# Shaping a minibinder to the surface of flavodoxin

The surface this binder covers combines a largely hydrophobic helical stretch with neighbouring loops that carry aromatic and charged side chains. It belongs to a flavodoxin from Eubacteriales, and the binder is a 76-residue miniprotein. All structures and binding effects here are computed, not measured, and may be mistaken.

Target sequence: MRTLIVYSTKYGTTEKCARILSEKLGGNTTLHNLKVSGTPDTNEFDTIIIGGSIYVGQMIKEVTDFCSNNTETLKNKKLGLFICCMRDKELAEQQLSTLYPKELLDKAMVKDYFGGEFIFSKMSFVDKLIAKVVAKAKEDVSTISEEKISSFANKIKAFA

Starting binder: QDFSYEITPEDLEEIERAMAEYLDNGGSVEDDPDYDVDEDEEDANDAYLYEIVGEDSFPKVIALKAKFRAAARRRQ

The two are predicted to dock like this:
């Protein structure tokens, strides 16, 4: 099984999830960060996994562009989709179901959300203040689920 | 579960008071050690706040940040 994980990240959360996923898949797994490199060559890979974070209610642009520009190729691969988000349960599922093209959602063999992070060290004074007062946030929060990442990896391997 | 909070008038007063105190004690937008003027980084901070306050309250966040910048400029 030759697997490519295509992702984009602004804060490192999606990259962290992609690295954990890569370790659990093992073998011939390659990571491709769309923010650093352009469109990857997908010809050598049997399985493509796409991951992105949510930006102001929308999928991060690099992932959206990759999906829309490569729909034909992606429909012909074994396909996995994930998102990183702070939402949970029904709301996270709704984001997952609306933020990828329907053609890819219908083709994907595995799709899930992996959670997200809320990191004070990456916030300005005003941003921290708003988060503290409104959400009573006091410290960094991580909802990243290694259990979901492991389950996702196991499902991908079962289809290989 | 979710971070969709309504911003109350009491929240606004507390935030504005804290902003003024920060600036009166010599703080500035440019002196924030974690502040990055990179457009991608600023957009990502907005993404965090959007997740916390939700779509309906997010315009209030934008307004607060504008007030902070104006208050900082007046003190320079």
């Amino acid at each position: 099984m030759r697997t490519l994980i295509v992702y984009s990240t602004k804060y490192g959360t999606t990259e962290k999830c992609a690295r954990i996923l890569s370790e659990k898949l093992g073998g011939n797994t390659t990571l491709h960060n769309l923010k650093v490199s352009g469109t990857p060559d997908t010809n050598e890979f049997d399985t493509i996994i796409i991951g992105g974070s949510i930006y102001v209610g929308q999928m991060i642009k690099e992932v959206t562009d990759f999906c829309s520009n490569n729909t034909e190729t992606l429909k012909n691969k074994k396909l996995g989709l994930f998102i990183c988000c702070m939402r949970d349960k029904e709301l996270a599922e709704q984001q997952l179901s609306t933020l990828y093209p329907k053609e890819l959602l219908d083709k994907a063999m595995v799709k899930d959300y992996f959670g997200g992070e809320f990191i004070f060290s990456k916030m300005s004074f005003v941003d921290k203040l708003i988060a503290k007062v409104v959400a009573k946030a006091k410290e960094d929060v991580s909802t990243i689920s290694e259990e979901k990442i492991s389950s996702f990896a196991n499902k991908i391997k079962a289809f290989a | 579960q979710d971070f969709s909070y309504e911003i109350t008038p009491e929240d606004l007063e507390e935030i504005e008071r804290a902003m003024a105190e920060y600036l009166d004690n010599g703080g500035s937008v440019e002196d924030d050690p974690d502040y990055d003027v990179d457009e991608d980084e600023e957009d990502a901070n907005d993404a965090y706040l959007y997740e916390i306050v939700g779509e309906d309250s997010f315009p209030k966040v934008i307004a607060l940040k504008a007030k902070f910048r104006a208050a900082a400029r007046r003190r320079q």

Initially, the binder's first and third helices lie against the target's stretch from Phe125 to Val134, while its second helix reaches the target's Tyr11, Tyr55, Arg87 and Phe118. Each round mutates the reference, meaning the best binder so far.

## Round 1

Problem: What are Asp11→Gln and Asp32→Tyr likely to do to binding?

Solution: Likely enhance it. In the binder's first helix, Gln11 keeps aspartate's contact with target Val133 and adds a hydrogen bond to its backbone, something an amide can donate. Binder loop position 32, previously without a lasting contact, now rests against target Ser124. Either change could be responsible, and both enter the reference.

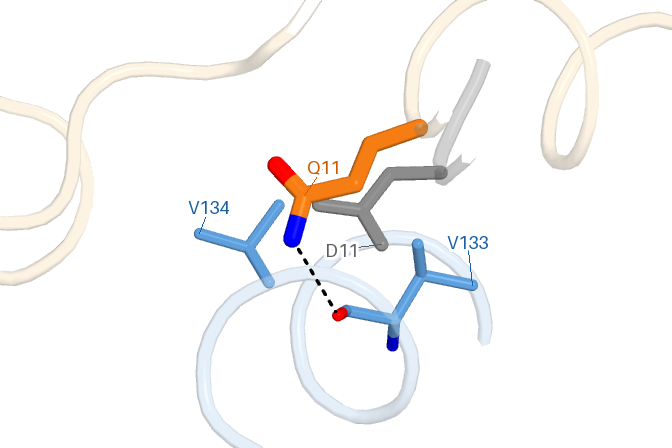
Asp11→Gln beside target Val133 and Val134, with the old side chain gray, the new one orange and target residues blue. In every panel, a dashed line is a polar contact in that particular model; the discussion ignores those that don't recur across predictions.

## Round 2

Problem: What is the likely effect of Asp2→Arg, Ala18→Ser, Leu49→Phe and Val61→Gln?

Solution: Likely a loss in binding. The binder shifts, and its loop residue 2 leaves target Leu91. The three helical positions keep their partners, but Ser18 and Gln61 now present polar groups to the target's Leu129 and Ile130, and Phe49 brings extra bulk against Met123 and Ala131. Any of these may contribute.

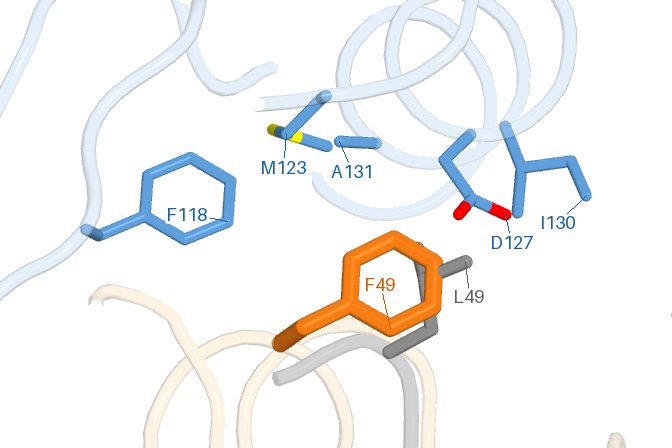
Leu49→Phe among target Phe118, Met123, Asp127, Ile130 and Ala131.

## Round 3

Problem: How would you describe the impact of Tyr22→Arg and Leu64→Asn?

Solution: Strongly negative, most likely. Arg22 still meets target Phe125, though without an aromatic ring. In the binder's third helix, Asn64 loses leucine's contact with target Ile130, and nearby Phe68 releases target Phe125 and Val126. Together, the polar replacements probably undermine this hydrophobic patch.

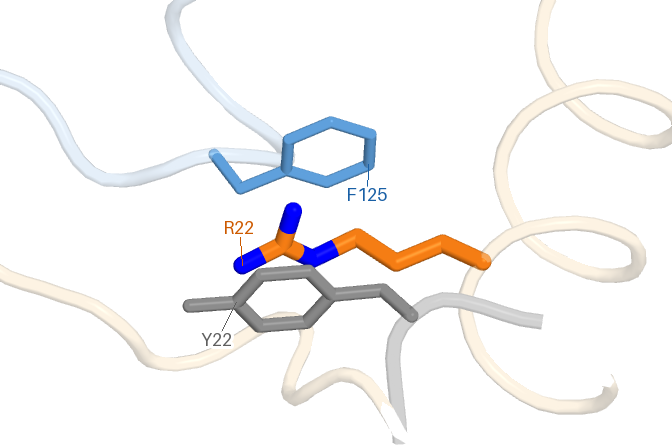
Tyr22→Arg next to target Phe125.

## Round 4

Problem: True or false: compared with the reference, Glu51→Arg changes binding very little.

Solution: False; predicted binding deteriorates. From the binder's second helix, Glu51 forms a salt bridge with target Arg87 and a hydrogen bond with Gln95. Arginine gives up both and lies against target Met86 instead. Reversing the charge near Arg87 is the probable cost.

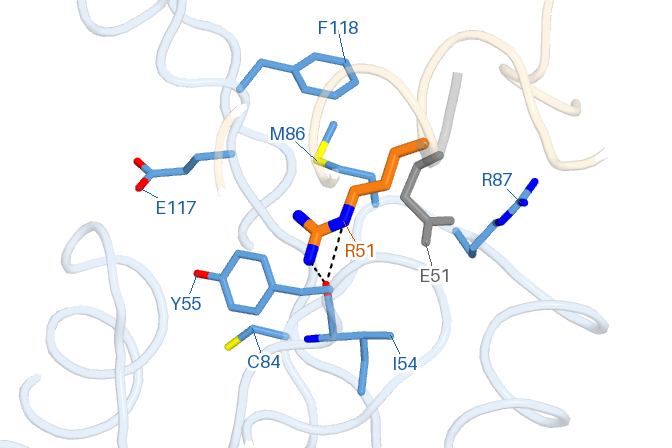
Glu51→Arg near target Tyr55, Met86, Arg87 and Phe118.

## Round 5

Problem: Is the variant with Asp40→Glu, Glu41→Asp, Asp43→Glu and Asn45→Tyr predicted to be the better binder?

Solution: No, it is predicted to be worse. The longer loop residues Glu40 and Glu43 form salt bridges with target Lys35 and Lys10 respectively, while the shorter Asp41 loses its faint contacts. Tyr45 trades target Met123 for packing and a backbone hydrogen bond at Lys122. These mostly attractive contacts leave the decline unexplained.

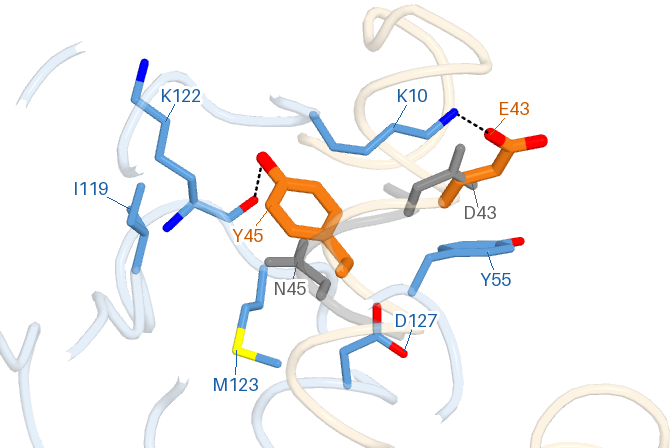
Asn45→Tyr and Asp43→Glu with target Lys10, Tyr55, Lys122 and Met123.

## Round 6

Problem: Does Ile7→Tyr earn the tag better, worse or tie?

Solution: Worse, by prediction. Both side chains reach target Val134 from the binder's opening loop, but with tyrosine, binder Leu64 loses target Ile130. The larger ring may disturb packing that compact isoleucine allows.

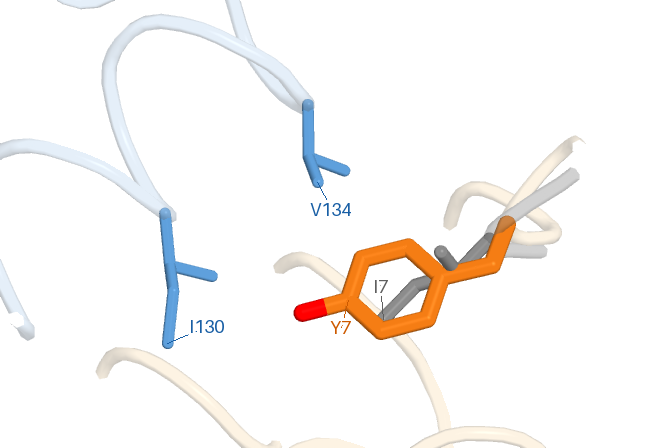
Ile7→Tyr beside target Ile130 and Val134.

## Round 7

Problem: What is Asp43→Met likely to do to binding?

Solution: Likely next to nothing. This loop aspartate only grazes target Lys10 and Tyr55, whereas flexible methionine settles against both. The added contact brings no clear benefit, so the reference keeps Asp43.

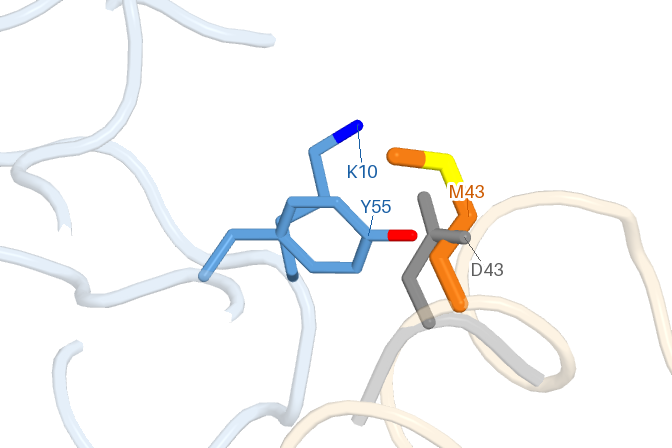
Asp43→Met with target Lys10 and Tyr55.

## Round 8

Problem: What is the likely effect of Phe3→Asp, Glu14→Met, Tyr22→Ile and Ala47→Tyr?

Solution: Likely a large loss in binding. The variant cannot be placed reliably, so its contacts are unknown. In the reference, binder Phe3 brushes target Arg87, while Glu14, Tyr22 and Ala47 meet target Val133, Phe125 and Tyr55 respectively. Crowding at position 47 and losing the ring at 22 are plausible but unproven causes.

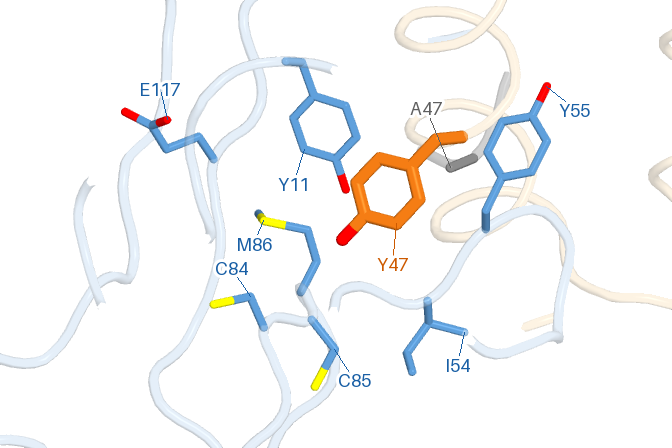
Ala47→Tyr near target Tyr11, Ile54, Tyr55 and Met86.

## Round 9

Problem: How would you describe the impact of Tyr32→Met, Glu51→Lys, Phe58→Ala and Lys65→Arg?

Solution: Very negative, most likely. The binder moves, Lys51 loses the bridge to target Arg87, and little Ala58 no longer reaches target Val56. Met32 only skims target Ser124, although Arg65 preserves the bridge to target Asp127. The charge reversal echoes round 4, but cannot take all the blame.

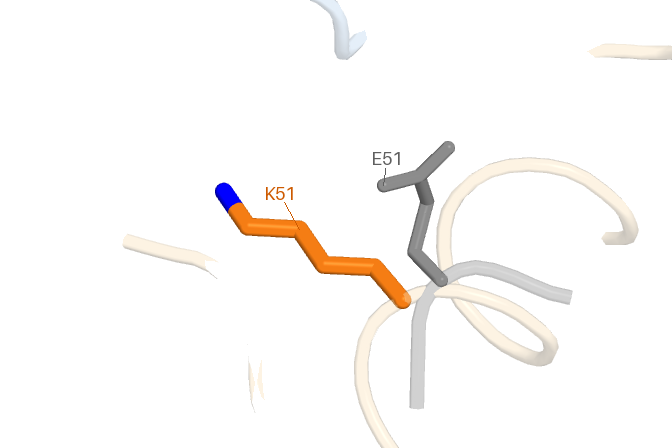
Glu51→Lys, with the old binder laid onto the new pose and no target residue close enough to draw.

## Round 10

Problem: True or false: Tyr22→Pro with Ala44→Leu leaves binding much as it is.

Solution: False; binding is expected to weaken. Proline, which tends to disrupt helices, loses contact with target Phe125, and binder Leu64 slips off target Ile130. Leu44 keeps alanine's contact with target Tyr11 and adds a backbone hydrogen bond. Position 22 looks the likelier culprit, though the pair is not separated.

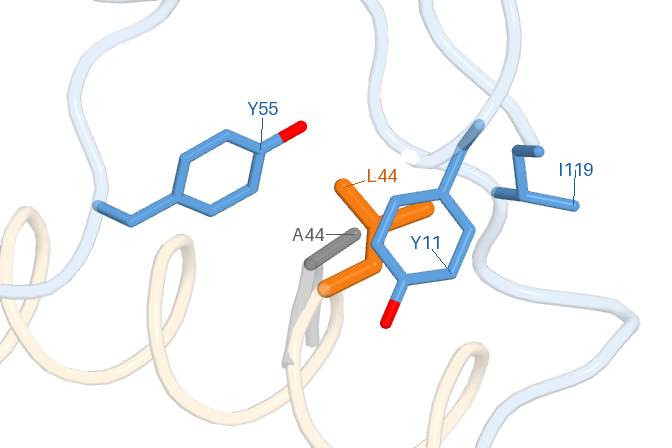
Ala44→Leu beside target Tyr11, Tyr55 and Ile119.

## Round 11

Problem: Is the variant with Tyr5→Glu and Phe58→Arg predicted to bind better?

Solution: No, the prediction is worse. Binder Tyr5 lightly touches target Val134, and Phe58, in the third helix, leans on target Val56. Neither charged replacement holds a contact, and the binder repositions. These valines presumably prefer nonpolar neighbours.

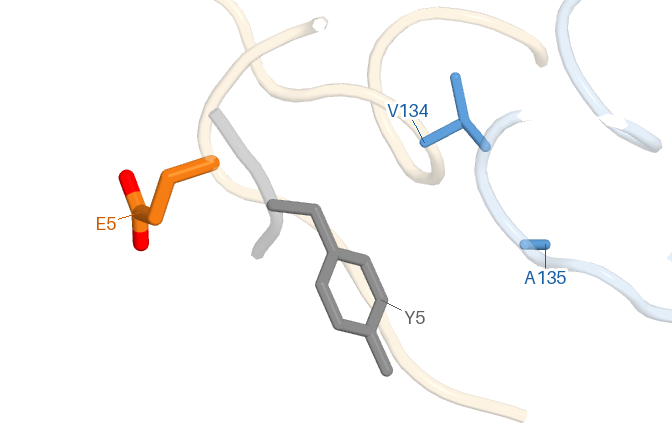
Tyr5→Glu near target Val134 and Ala135.

## Round 12

Problem: Which tag fits Glu14→Lys, Ala18→Leu, Leu64→Asp and Lys65→Tyr: better, worse or tie?

Solution: Worse, and by a wide predicted margin. No dependable binding arrangement emerges. The first two mutations alter positions facing target Val133 and Leu129. Asp64 puts a charge where leucine meets target Ile130, and Tyr65 cannot replace lysine's salt bridge with target Asp127. Both seem costly, but neither is tested alone.

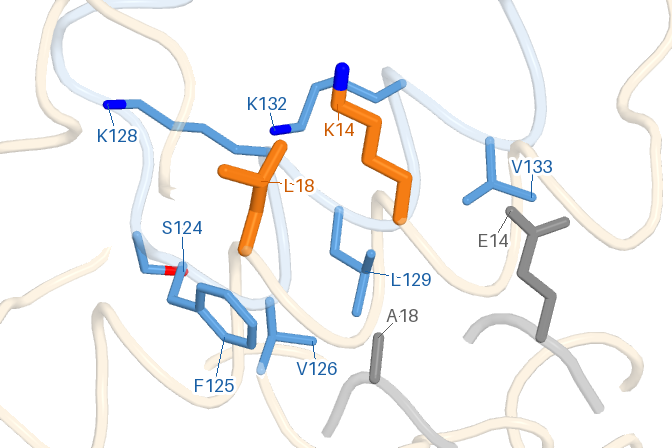
Ala18→Leu and Glu14→Lys near target Leu129, Lys132 and Val133, with the variant laid onto the reference's pose.

## Round 13

Problem: What are Asp40→Gln, Asp46→Tyr, Glu51→Arg and Phe68→Trp likely to do to binding?

Solution: Likely diminish it sharply. The binder's placement is again too uncertain to read. Gln40 removes a charge near target Lys10, Tyr46 removes a possible repulsion with target Asp127, and Trp68 enlarges a ring that sits on target Phe125 and Val126. Arg51 is already unfavorable alone; the others' shares are unknown.

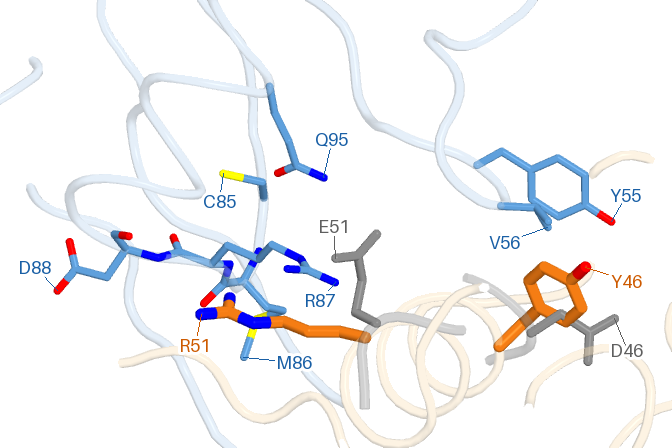
Glu51→Arg and Asp46→Tyr near target Tyr55, Arg87 and Gln95, with the variant laid onto the reference's pose.

## Round 14

Problem: What is the likely effect of Ser4→Asp?

Solution: Likely a gain in binding. In the reference, this loop serine has no stable partner. Aspartate forms a salt bridge with target Arg87, and adjacent binder Phe3 settles onto target Met86 and Arg87. The charge pairing probably anchors the loop. Binder Glu51 loses its hydrogen bond to target Gln95, which therefore seems dispensable. Asp4 joins the reference.

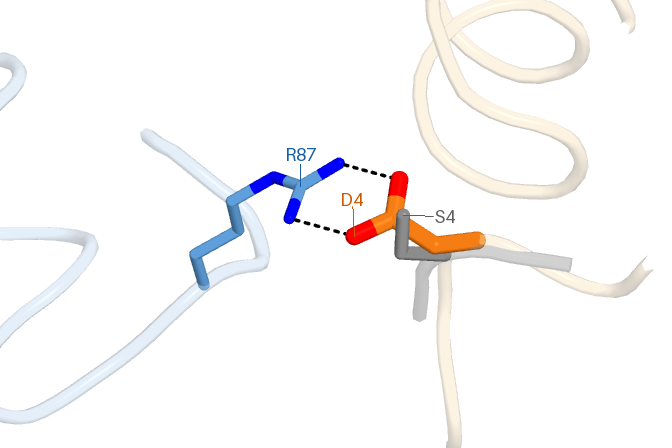
Ser4→Asp beside target Arg87.

## Round 15

Problem: How would you describe the impact of Tyr22→Asn?

Solution: Negative, most likely. Asparagine still touches target Phe125, but the binder shifts, breaking its Asp4 bridge to target Arg87 and its Tyr32 contact with target Ser124. This lone mutation suggests that tyrosine's broad ring helps seat the binder, consistent with the earlier arginine, isoleucine and proline variants.

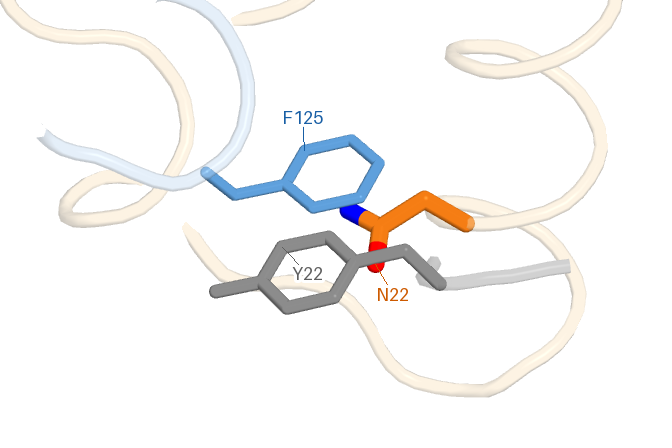
Tyr22→Asn next to target Phe125.

## Round 16

Problem: True or false: Phe3→Tyr, Ala18→Arg, Ala44→Ile and Asn45→Gly together change binding very little.

Solution: False; modelled binding improves. Tyr3 keeps target Met86 and exchanges Arg87 for aromatic Phe118. Arg18 stays on target Leu129, despite approaching the like-charged Lys132. In the second helix, Ile44 adds a backbone hydrogen bond to target Tyr11 and packing against Lys122, while Gly45 largely withdraws from target Met123.

The adjoining binder loop rearranges, with Glu42 taking over the bridge to target Lys35 from Asp40 and meeting target Tyr11 and Tyr55. No single mutation can be credited, and all four are carried forward.

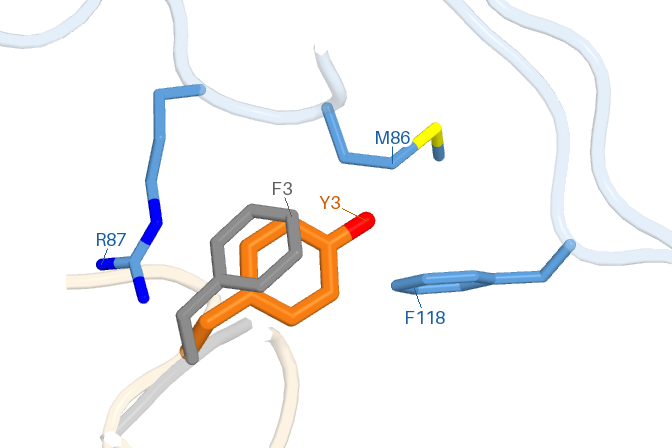
Phe3→Tyr with target Met86, Arg87 and Phe118.

## Round 17

Problem: Is the variant with Arg18→Tyr and Ile52→Phe predicted to be the better binder?

Solution: No, it is predicted to be worse. Tyr18 keeps target Leu129 and removes the like-charge pairing with Lys132. Phe52, in the second helix, keeps target Phe118 but swaps Phe120 for Ala131, Ala135 and Ala137. Binder Ile44 loses target Lys122. Extra bulk may fit poorly, though the contacts give no clear explanation.

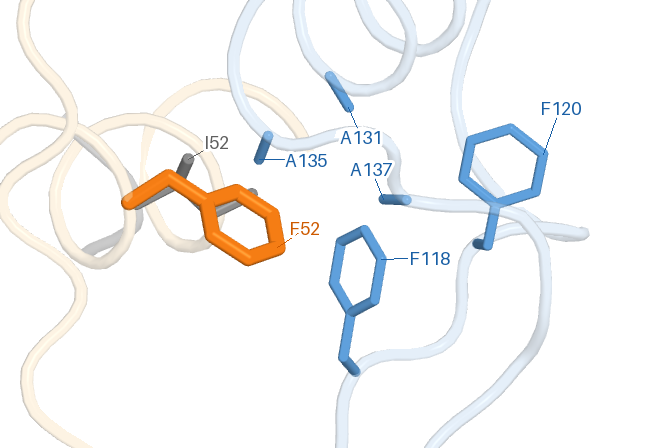
Ile52→Phe among target Phe118, Phe120, Ala131, Ala135 and Ala137.

## What this target wants

The best design comes from round 16 and retains the mutations of rounds 1 and 14. It is predicted to bind far better than the start, with a confidently modelled interface.

Final binder: QDYDYEITPEQLEEIERRMAEYLDNGGSVEDYPDYDVDEDEEDIGDAYLYEIVGEDSFPKVIALKAKFRAAARRRQ

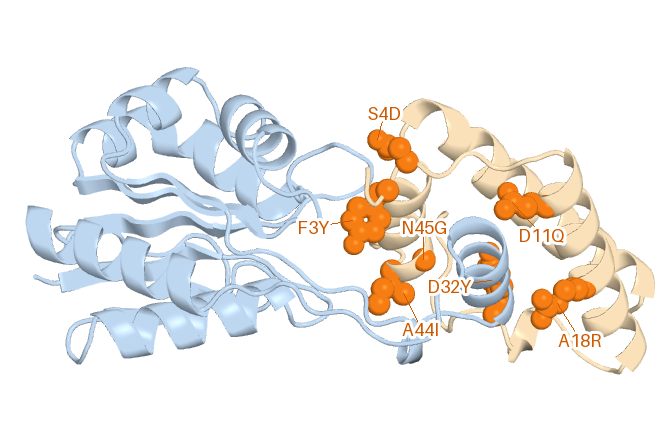
The whole final complex, with the target pale blue, the binder pale orange and side chains that differ from the start as orange spheres.

The predictions favor nonpolar cover for the target's helical stretch: aromatic binder Tyr22 on Phe125 and Phe68 on Val126, compact Ile7 on Val134, and Ile15, Leu49, Val61 and Leu64 around Ile130. Binder Tyr3, Tyr48 and Ile52 gather at target Phe118, while Phe58 covers target Val56. Several of these preferences rest only on grouped mutations or retained contacts.

Among polar contacts, the clearest predicted preference is for acidic binder residues at 4 and 51, both facing target Arg87. The best design also pairs its Lys65 with target Asp127, its Glu41 and Glu42 with target Lys10 and Lys35, and its Gln11 with the backbone of target Val133.

The predictions argue against a positive charge at binder position 51, losing the ring at 22, tyrosine at 7 and, less certainly, polar replacements at 58 and 64. Extra contacts around binder positions 40 to 45 do not by themselves guarantee a predicted gain.